Substitutions in a nanobody against a stress-response A/B barrel protein

The target is a stress-response A/B barrel domain-containing protein from Actinomycetes, possibly just one domain of it. The binder, a nanobody, sits against its helices.

Target sequence: MIRHIAVIKLKPGCTPEQEQTFIDMVEDLVHHVDEIVSMSVGRSIGLDGSPTGAVALAADFANLADLNTYLTHPRHLAVSAYVAEIKETAMGADFEIERLEQA

Starting nanobody: QVQLVESGGALVQPGGSLRLSCAASGFTSDIFLMRWYRQAPGKEREWVAGMVVGFGGTSYEDSVKGRFTISRDDARNTVYLQMNSLKPEDTAVYYCNVLSDREYWGQGTQVTVSS

Folding the sequences together gives this model.
């Protein structure tokens, strides 16, 4: 299982509509990209040490091939193109996970 | 066949206004983004404005923010760029860009802002 995470710091002038459009586009991916095992996206709540004015996402994939299918999907390319227009900076990571809560 | 046809480019005086149009036809896949780019003489093509189809988001390059407005006629698959308070530095060929199954470009329309 591969976990894909990203934190996107939005430009200071980014509007609530621009932010919500980005979130809605990411949520819509679940309905069109079967390779997504799970997806969570939301506004950073700005706890100590974390950025404000940011959107975070986490998505899980069965393997690297499925992650690559997601990354190259036309709908994901549209999300990436829109993010490039409204972001200040972004950071992300992809890593293998174990199901630590299997009972 | 996919076609993007820009129109509305003209010569205008500084402070003037223009509305550019881009008619999109021949698409068999969903259209996700509709955007405007421009290329001034001797410069690289640069992004100007964009909008997300099906959602409310728009975006603008900083130098045009507040002066340019992107909009769309959903019924006709046409995107517009309303350009107000035009300056000589807005002189460029303006290109329509559509992201669908892939990226598509129009042929461009010339805007010249000169006293």
């Amino acid at each position: 299982m591969i976990r894909h995470i990203a934190v996107i710091k939005l430009k200071p002038g980014c509007t609530p509509e621009q932010e919500q459009t980005f979130i809605d586009m990411v949520e819509d991916l679940v309905h069109h990209v079967d390779e997504i095992v799970s997806m969570s996206v939301g506004r950073s709540i700005g706890l100590d040490g974390s950025p404000t004015g940011a959107v975070a996402l986490a998505a899980d994939f069965a393997n690297l091939a499925d992650l690559n299918t997601y990354l190259t999907h036309p709908r994901h390319l549209a999300v990436s193109a829109y993010v490039a227009e409204i972001k200040e900076t972004a950071m992300g990571a992809d890593f293998e996970i174990e199901r630590l809560e299997q009972a | 066949q996919v076609q993007l046809v820009e129109s509305g480019g003209a010569l205008v005086q500084p402070g003037g206004s223009l509305r550019l149009s881009c008619a999109a036809s021949g698409f068999t896949s969903d259209i996700f983004l509709m955007r405007w780019y421009r290329q001034a003489p001797g410069k690289e093509r640069e992004w100007v404005a964009g909008m997300v189809v099906g959602f409310g988001g728009t975006s603008y390059e900083d130098s045009v923010k507040g002066r340019f407005t992107i909009s769309r006629d959903d019924a006709r698959n046409t995107v517009y760029l309303q350009m107000n308070s035009l300056k000589p530095e807005d002189t460029a060929v303006y290109y329509c860009n559509v992201l669908s199954d892939r990226e598509y470009w129009g042929q461009g329309t010339q805007v010249t802002v000169s006293s």

Residues are numbered sequentially along each chain, not by an antibody scheme. All structures and effects here come from computation, not from experiment.

At the outset, the nanobody's CDR1 meets target Pro74, Arg75 and Ala78, and CDR3 also touches Ala78. CDR2 reaches target Gln18, Thr21, Asp24, Met25, Asp28, Tyr82 and Glu85. Every substitution is in the nanobody, and each candidate is built on and compared with the reference, the best design so far.

The first candidate changes Phe55 to Tyr in CDR2, which is expected to leave affinity about the same. Both rings lie against target Thr21, Asp24 and Met25, although tyrosine gives up the contact with Asp28. Phe55 stays.

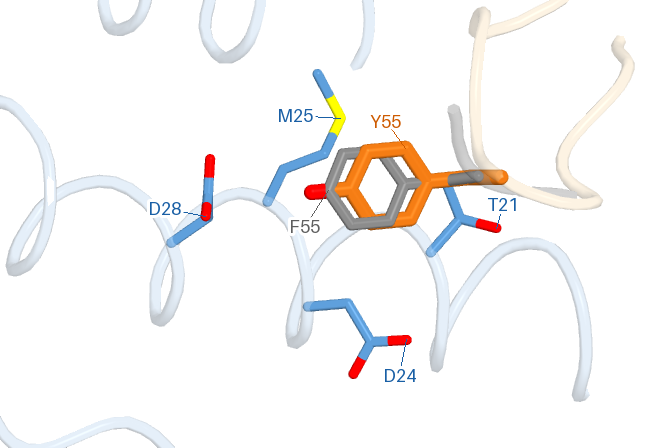
Phe55 to Tyr beside Thr21, Asp24, Met25 and Asp28, with the old side chain gray, the new one orange and target residues blue. Dashes in these pictures mark polar contacts in a single prediction; the description keeps to bonds found in a majority of the models.

Arg35 to Gly, in CDR1, is expected to reduce affinity sharply. The arginine only grazes target Ala81 and Glu85, and the candidate has no reliable docked structure. Such light contacts do not explain the loss, though glycine might loosen the nanobody's own framework.

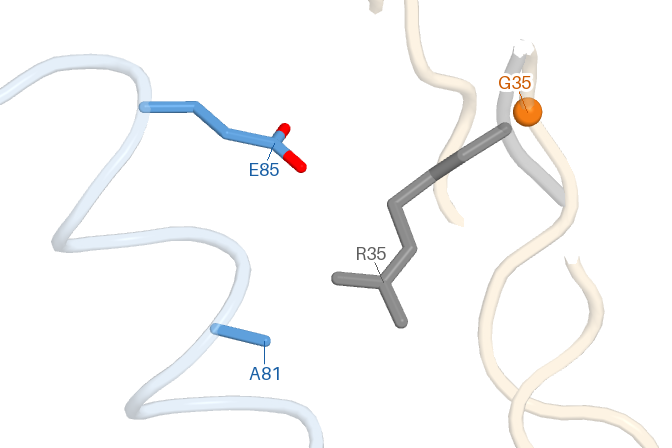
Arg35 to Gly, overlaid on the earlier pose, near target Ala81 and Glu85.

With Asp30 to Thr, also in CDR1, a large drop in affinity is expected. The aspartate forms a salt bridge with target Arg75, which the neutral, branched threonine cannot do. The candidate cannot be placed with certainty, so the cause remains open.

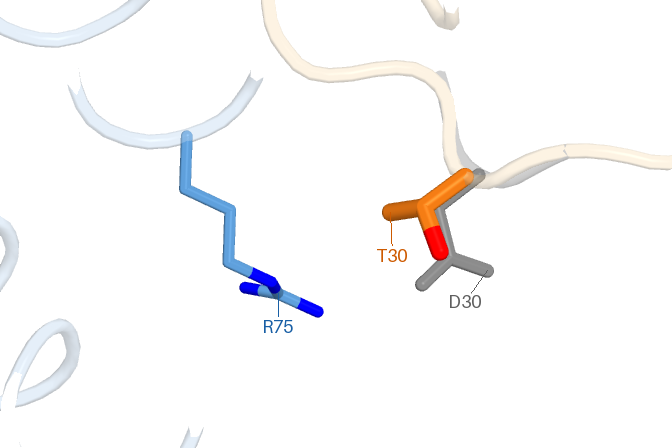
Asp30 to Thr, overlaid on the earlier pose, with target Arg75.

Pairing Phe55 to Tyr with Gly57 to Ala in CDR2 is expected to enhance affinity greatly. Tyr55 sits as it did alone. Gly57 made a backbone hydrogen bond to target Thr21, whereas alanine rests against that residue. Nanobody Leu33 also gains contact with target Tyr82, while Ser59 packs less against target Glu85. Since Tyr55 alone changed little, the gain probably comes from the alanine's methyl group, by itself or together with the tyrosine. Both substitutions enter the reference.

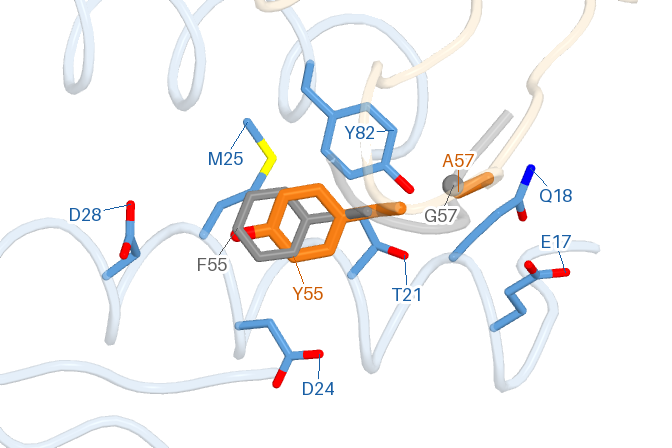
Phe55 to Tyr and Gly57 to Ala among target residues including Thr21, Asp24, Met25 and Tyr82.

In CDR3, Asp101 to Asn makes no appreciable difference to expected affinity. Either residue just brushes target Pro74, so the charge seems to matter little. The reference keeps Asp101.

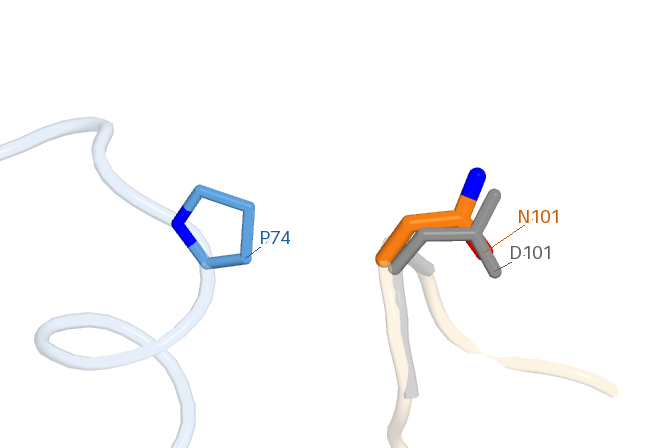
Asp101 to Asn near target Pro74.

Changing Tyr55 to Val is expected to reduce affinity substantially. No dependable binding mode emerges. Valine is probably too short to cover target Thr21, Asp24 and Met25 as either aromatic ring does.

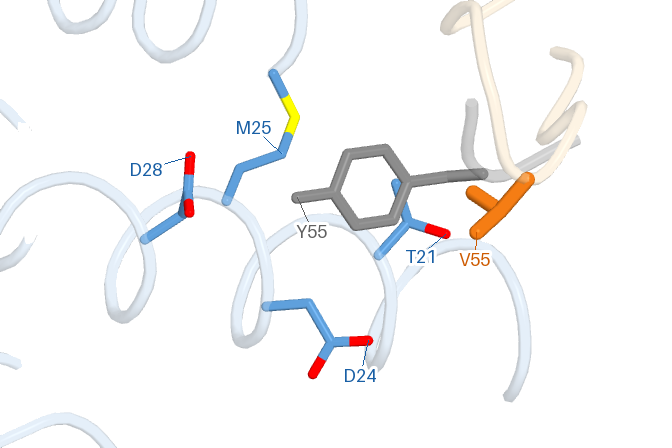
Tyr55 to Val, overlaid on the earlier pose, with target Thr21, Asp24, Met25 and Asp28.

Phe32 to Leu, in CDR1, is expected to enhance affinity. Leucine keeps the ring's contacts with target Pro74, Arg75 and Ala78. Nanobody Leu99 now reaches target Leu77, while Leu33 loses touch with target Ala81 and Tyr82. The smaller hydrophobic side chain may let the loops settle better against this helix. Leu32 joins the reference.

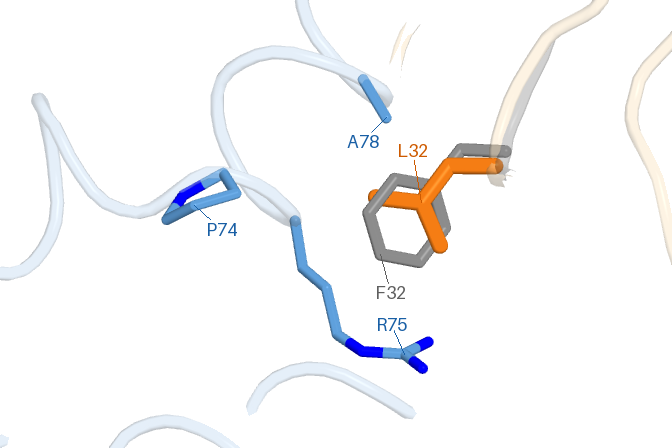
Phe32 to Leu against target Pro74, Arg75 and Ala78.

For Ala57 to Phe, the expectation is much lower affinity. The ring leaves target Thr21 for Tyr82 and Glu85, and its neighbours suffer: Val52 loses target Thr21, Tyr55 loses target Asp24, and Thr58 loses its backbone hydrogen bond to target Gln18. The added bulk appears to push CDR2 out of place.

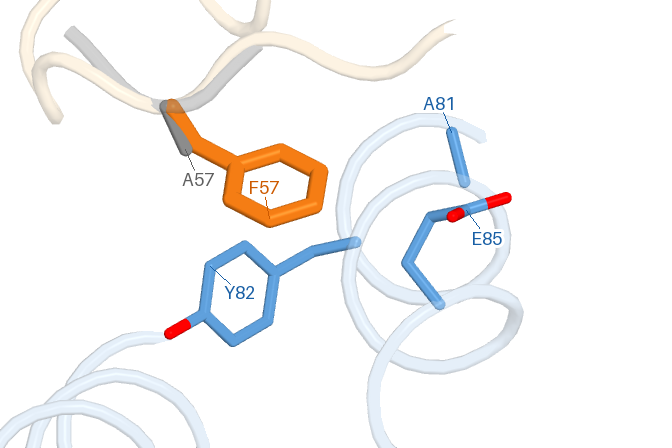
Ala57 to Phe, with the old binder overlaid on the new pose, near target Ala81, Tyr82 and Glu85.

The next candidate combines Asp30 to Tyr with Ala57 to Gly and is expected to reduce affinity markedly. It gives up both the charge facing target Arg75 and the methyl group against target Thr21, and its placement is uncertain. Either substitution could be responsible.

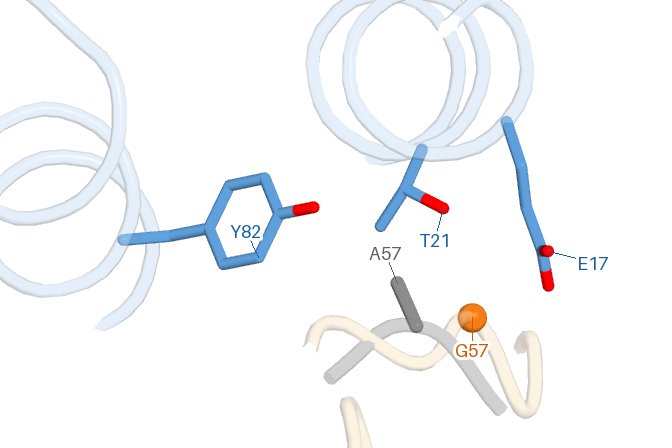
Ala57 to Gly near target Glu17, Thr21 and Tyr82.

Asp101 to Pro brings a steep fall in expected affinity. No trustworthy complex is obtained, and the aspartate's faint contact with target Pro74 hardly accounts for that. Because asparagine is tolerated, the likelier cause is proline's restriction of the CDR3 backbone.

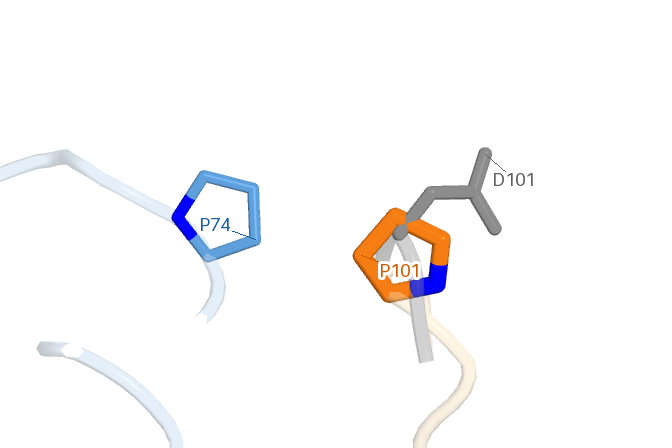
Asp101 to Pro near target Pro74.

Replacing Leu32 with Glu is expected to reduce affinity strongly. Glutamate forms a salt bridge with target Arg75 and still touches Ala78, and nanobody Leu33 regains target Ala81. However, the packing against target Pro74 and Arg75 disappears. An ion pair seems a poor exchange for the hydrophobic cover that leucine or phenylalanine provides.

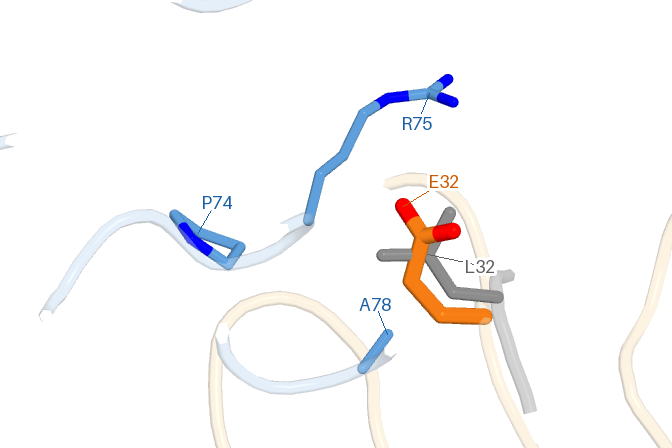
Leu32 to Glu with target Pro74, Arg75 and Ala78.

Together, Asp30 to Asn and Tyr55 to Asp are expected to reduce affinity by a wide margin. The candidate has no well-defined position on the target. It removes the charge that pairs with target Arg75 and swaps a ring for an acid near target Asp24 and Asp28, where repulsion is plausible. The two effects cannot be separated.

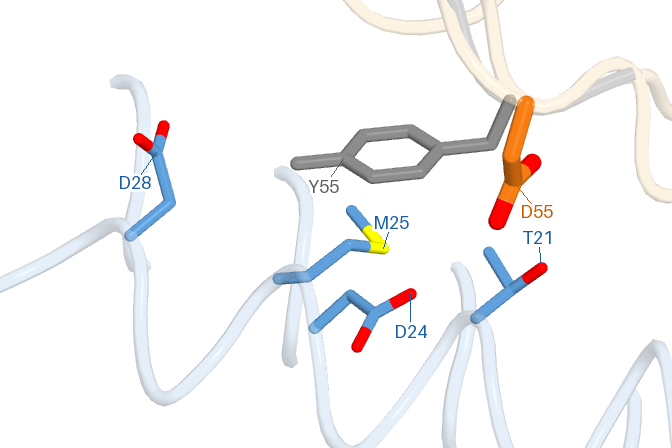
Tyr55 to Asp, overlaid on the earlier pose, with target Thr21, Asp24, Met25 and Asp28.

After Leu33 to Glu in CDR1, expected affinity is far lower. Leucine rests on target Ala78, whereas glutamate puts a negative charge close to target Glu85. Nanobody Ser59 regains its packing on that residue, but Val52 loses target Thr21. Repulsion and lost hydrophobic contact probably both contribute.

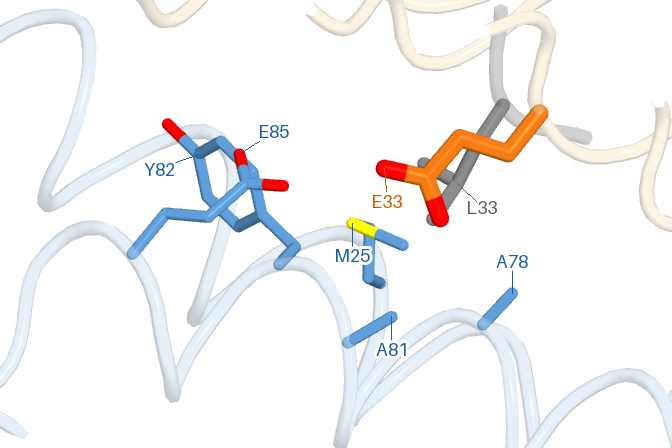
Leu33 to Glu among target Met25, Ala78, Ala81, Tyr82 and Glu85.

Ser59 to Tyr, in CDR2, is expected to enhance affinity. The serine's hydrogen bond to target Glu85 goes, as does the one from framework Trp47. In return, the ring lies across target Tyr82, Glu85 and Ile86. Burying this broader surface apparently outweighs the lost polar bonds, and Tyr59 is carried into the reference.

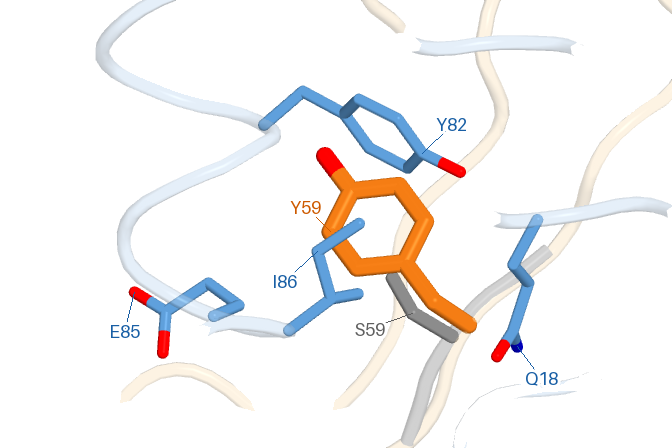
Ser59 to Tyr with target Gln18, Tyr82, Glu85 and Ile86.

Asp30 to Gln leaves expected affinity essentially unchanged. The salt bridge with target Arg75 shrinks to a glancing contact, so it is dispensable, at least with Tyr59 present. Lost charge alone may therefore not explain the threonine result, and side-chain shape could matter. Asp30 stays.

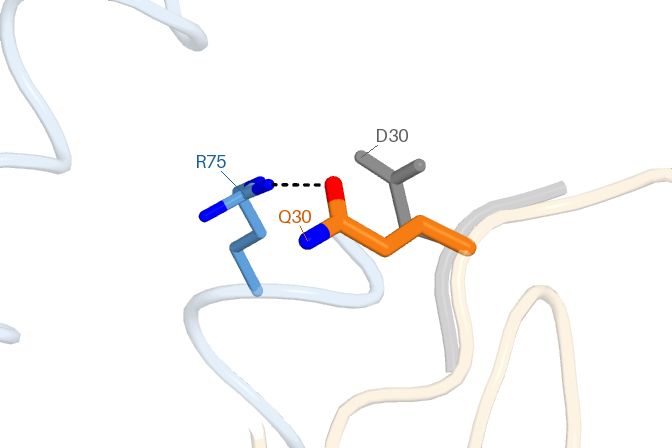
Asp30 to Gln beside target Arg75.

A candidate with Ala57 to Trp is expected to lose a great deal of affinity. It yields no credible docked arrangement. As with phenylalanine, the space beside target Thr21 seems too tight for a large ring.

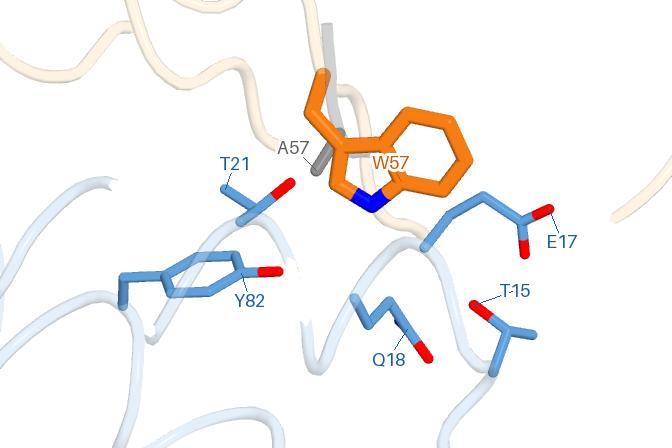
Ala57 to Trp near target Glu17, Gln18, Thr21 and Tyr82.

In CDR3, Ser100 to Phe is expected to reduce affinity. Like serine, the ring only skims target Pro74, while nanobody Asp30 loses its salt bridge with target Arg75. Given the glutamine result, that loss is an incomplete explanation, and exposed bulk may also disturb the loops.

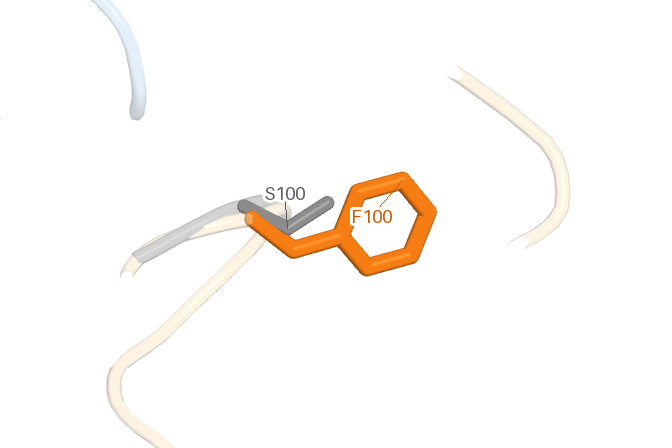
Ser100 to Phe, with no target residue close enough to be drawn.

Making Leu33 to Ile alongside Ala57 to Arg lowers expected affinity. Isoleucine keeps the contact with target Ala78. Arginine stretches along target Glu17, Gln18, Thr21 and Tyr82 and hydrogen bonds to Thr21, but nanobody Val52 loses its own contact with Thr21. Crowding at position 57 would fit the earlier candidates, although the isoleucine may share the cost.

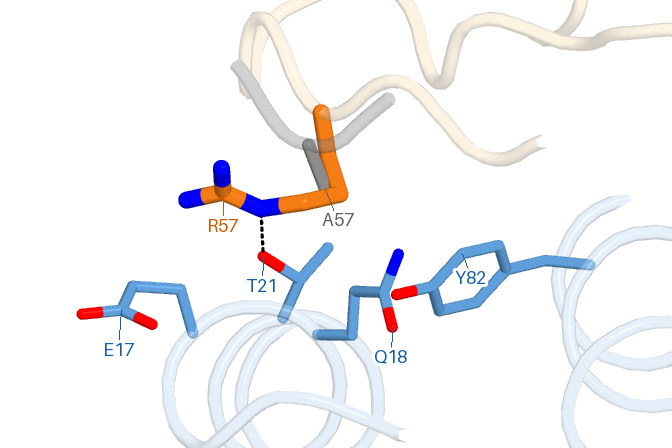
Ala57 to Arg with target Glu17, Gln18, Thr21 and Tyr82.

The best design overall carries Phe32 to Leu, Phe55 to Tyr, Gly57 to Ala and Ser59 to Tyr. Its interface is modelled with confidence, and it is expected to have much higher affinity than the starting nanobody.

Final nanobody: QVQLVESGGALVQPGGSLRLSCAASGFTSDILLMRWYRQAPGKEREWVAGMVVGYGATYYEDSVKGRFTISRDDARNTVYLQMNSLKPEDTAVYYCNVLSDREYWGQGTQVTVSS

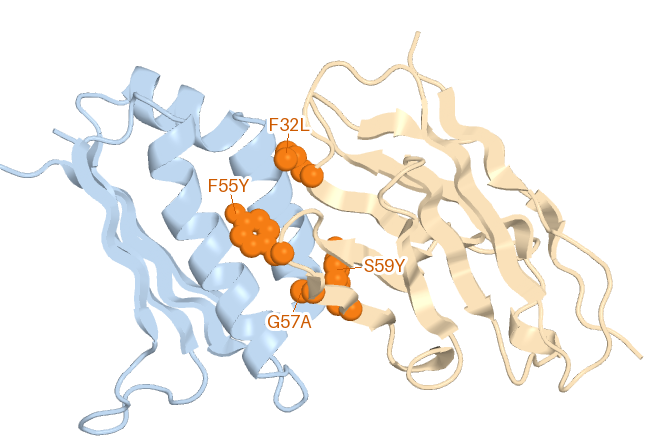
The final complex, with the target pale blue, the nanobody pale orange and the side chains that differ from the start as orange spheres.

Against this target, the predictions favor well-fitted hydrophobic packing along the helices. In CDR2, that means an aromatic ring at position 55 over target Thr21, Asp24 and Met25, a small alanine at 57 against Thr21, and tyrosine at 59 across Tyr82, Glu85 and Ile86. Nanobody Val52, Thr58 and Trp47 complete this side. On the other, leucine at 32 covers target Pro74, Arg75 and Ala78, with nanobody Leu33 on Ala78 and Leu99 on Leu77 and Ala78. Position 30 accepts aspartate or glutamine opposite target Arg75.

The predictions disfavor acids at nanobody positions 32 and 33, threonine at 30, a short side chain at 55, and large rings at 57 or 100. They also warn against glycine at 35 and proline at 101, positions that make little contact but may help hold the nanobody in shape.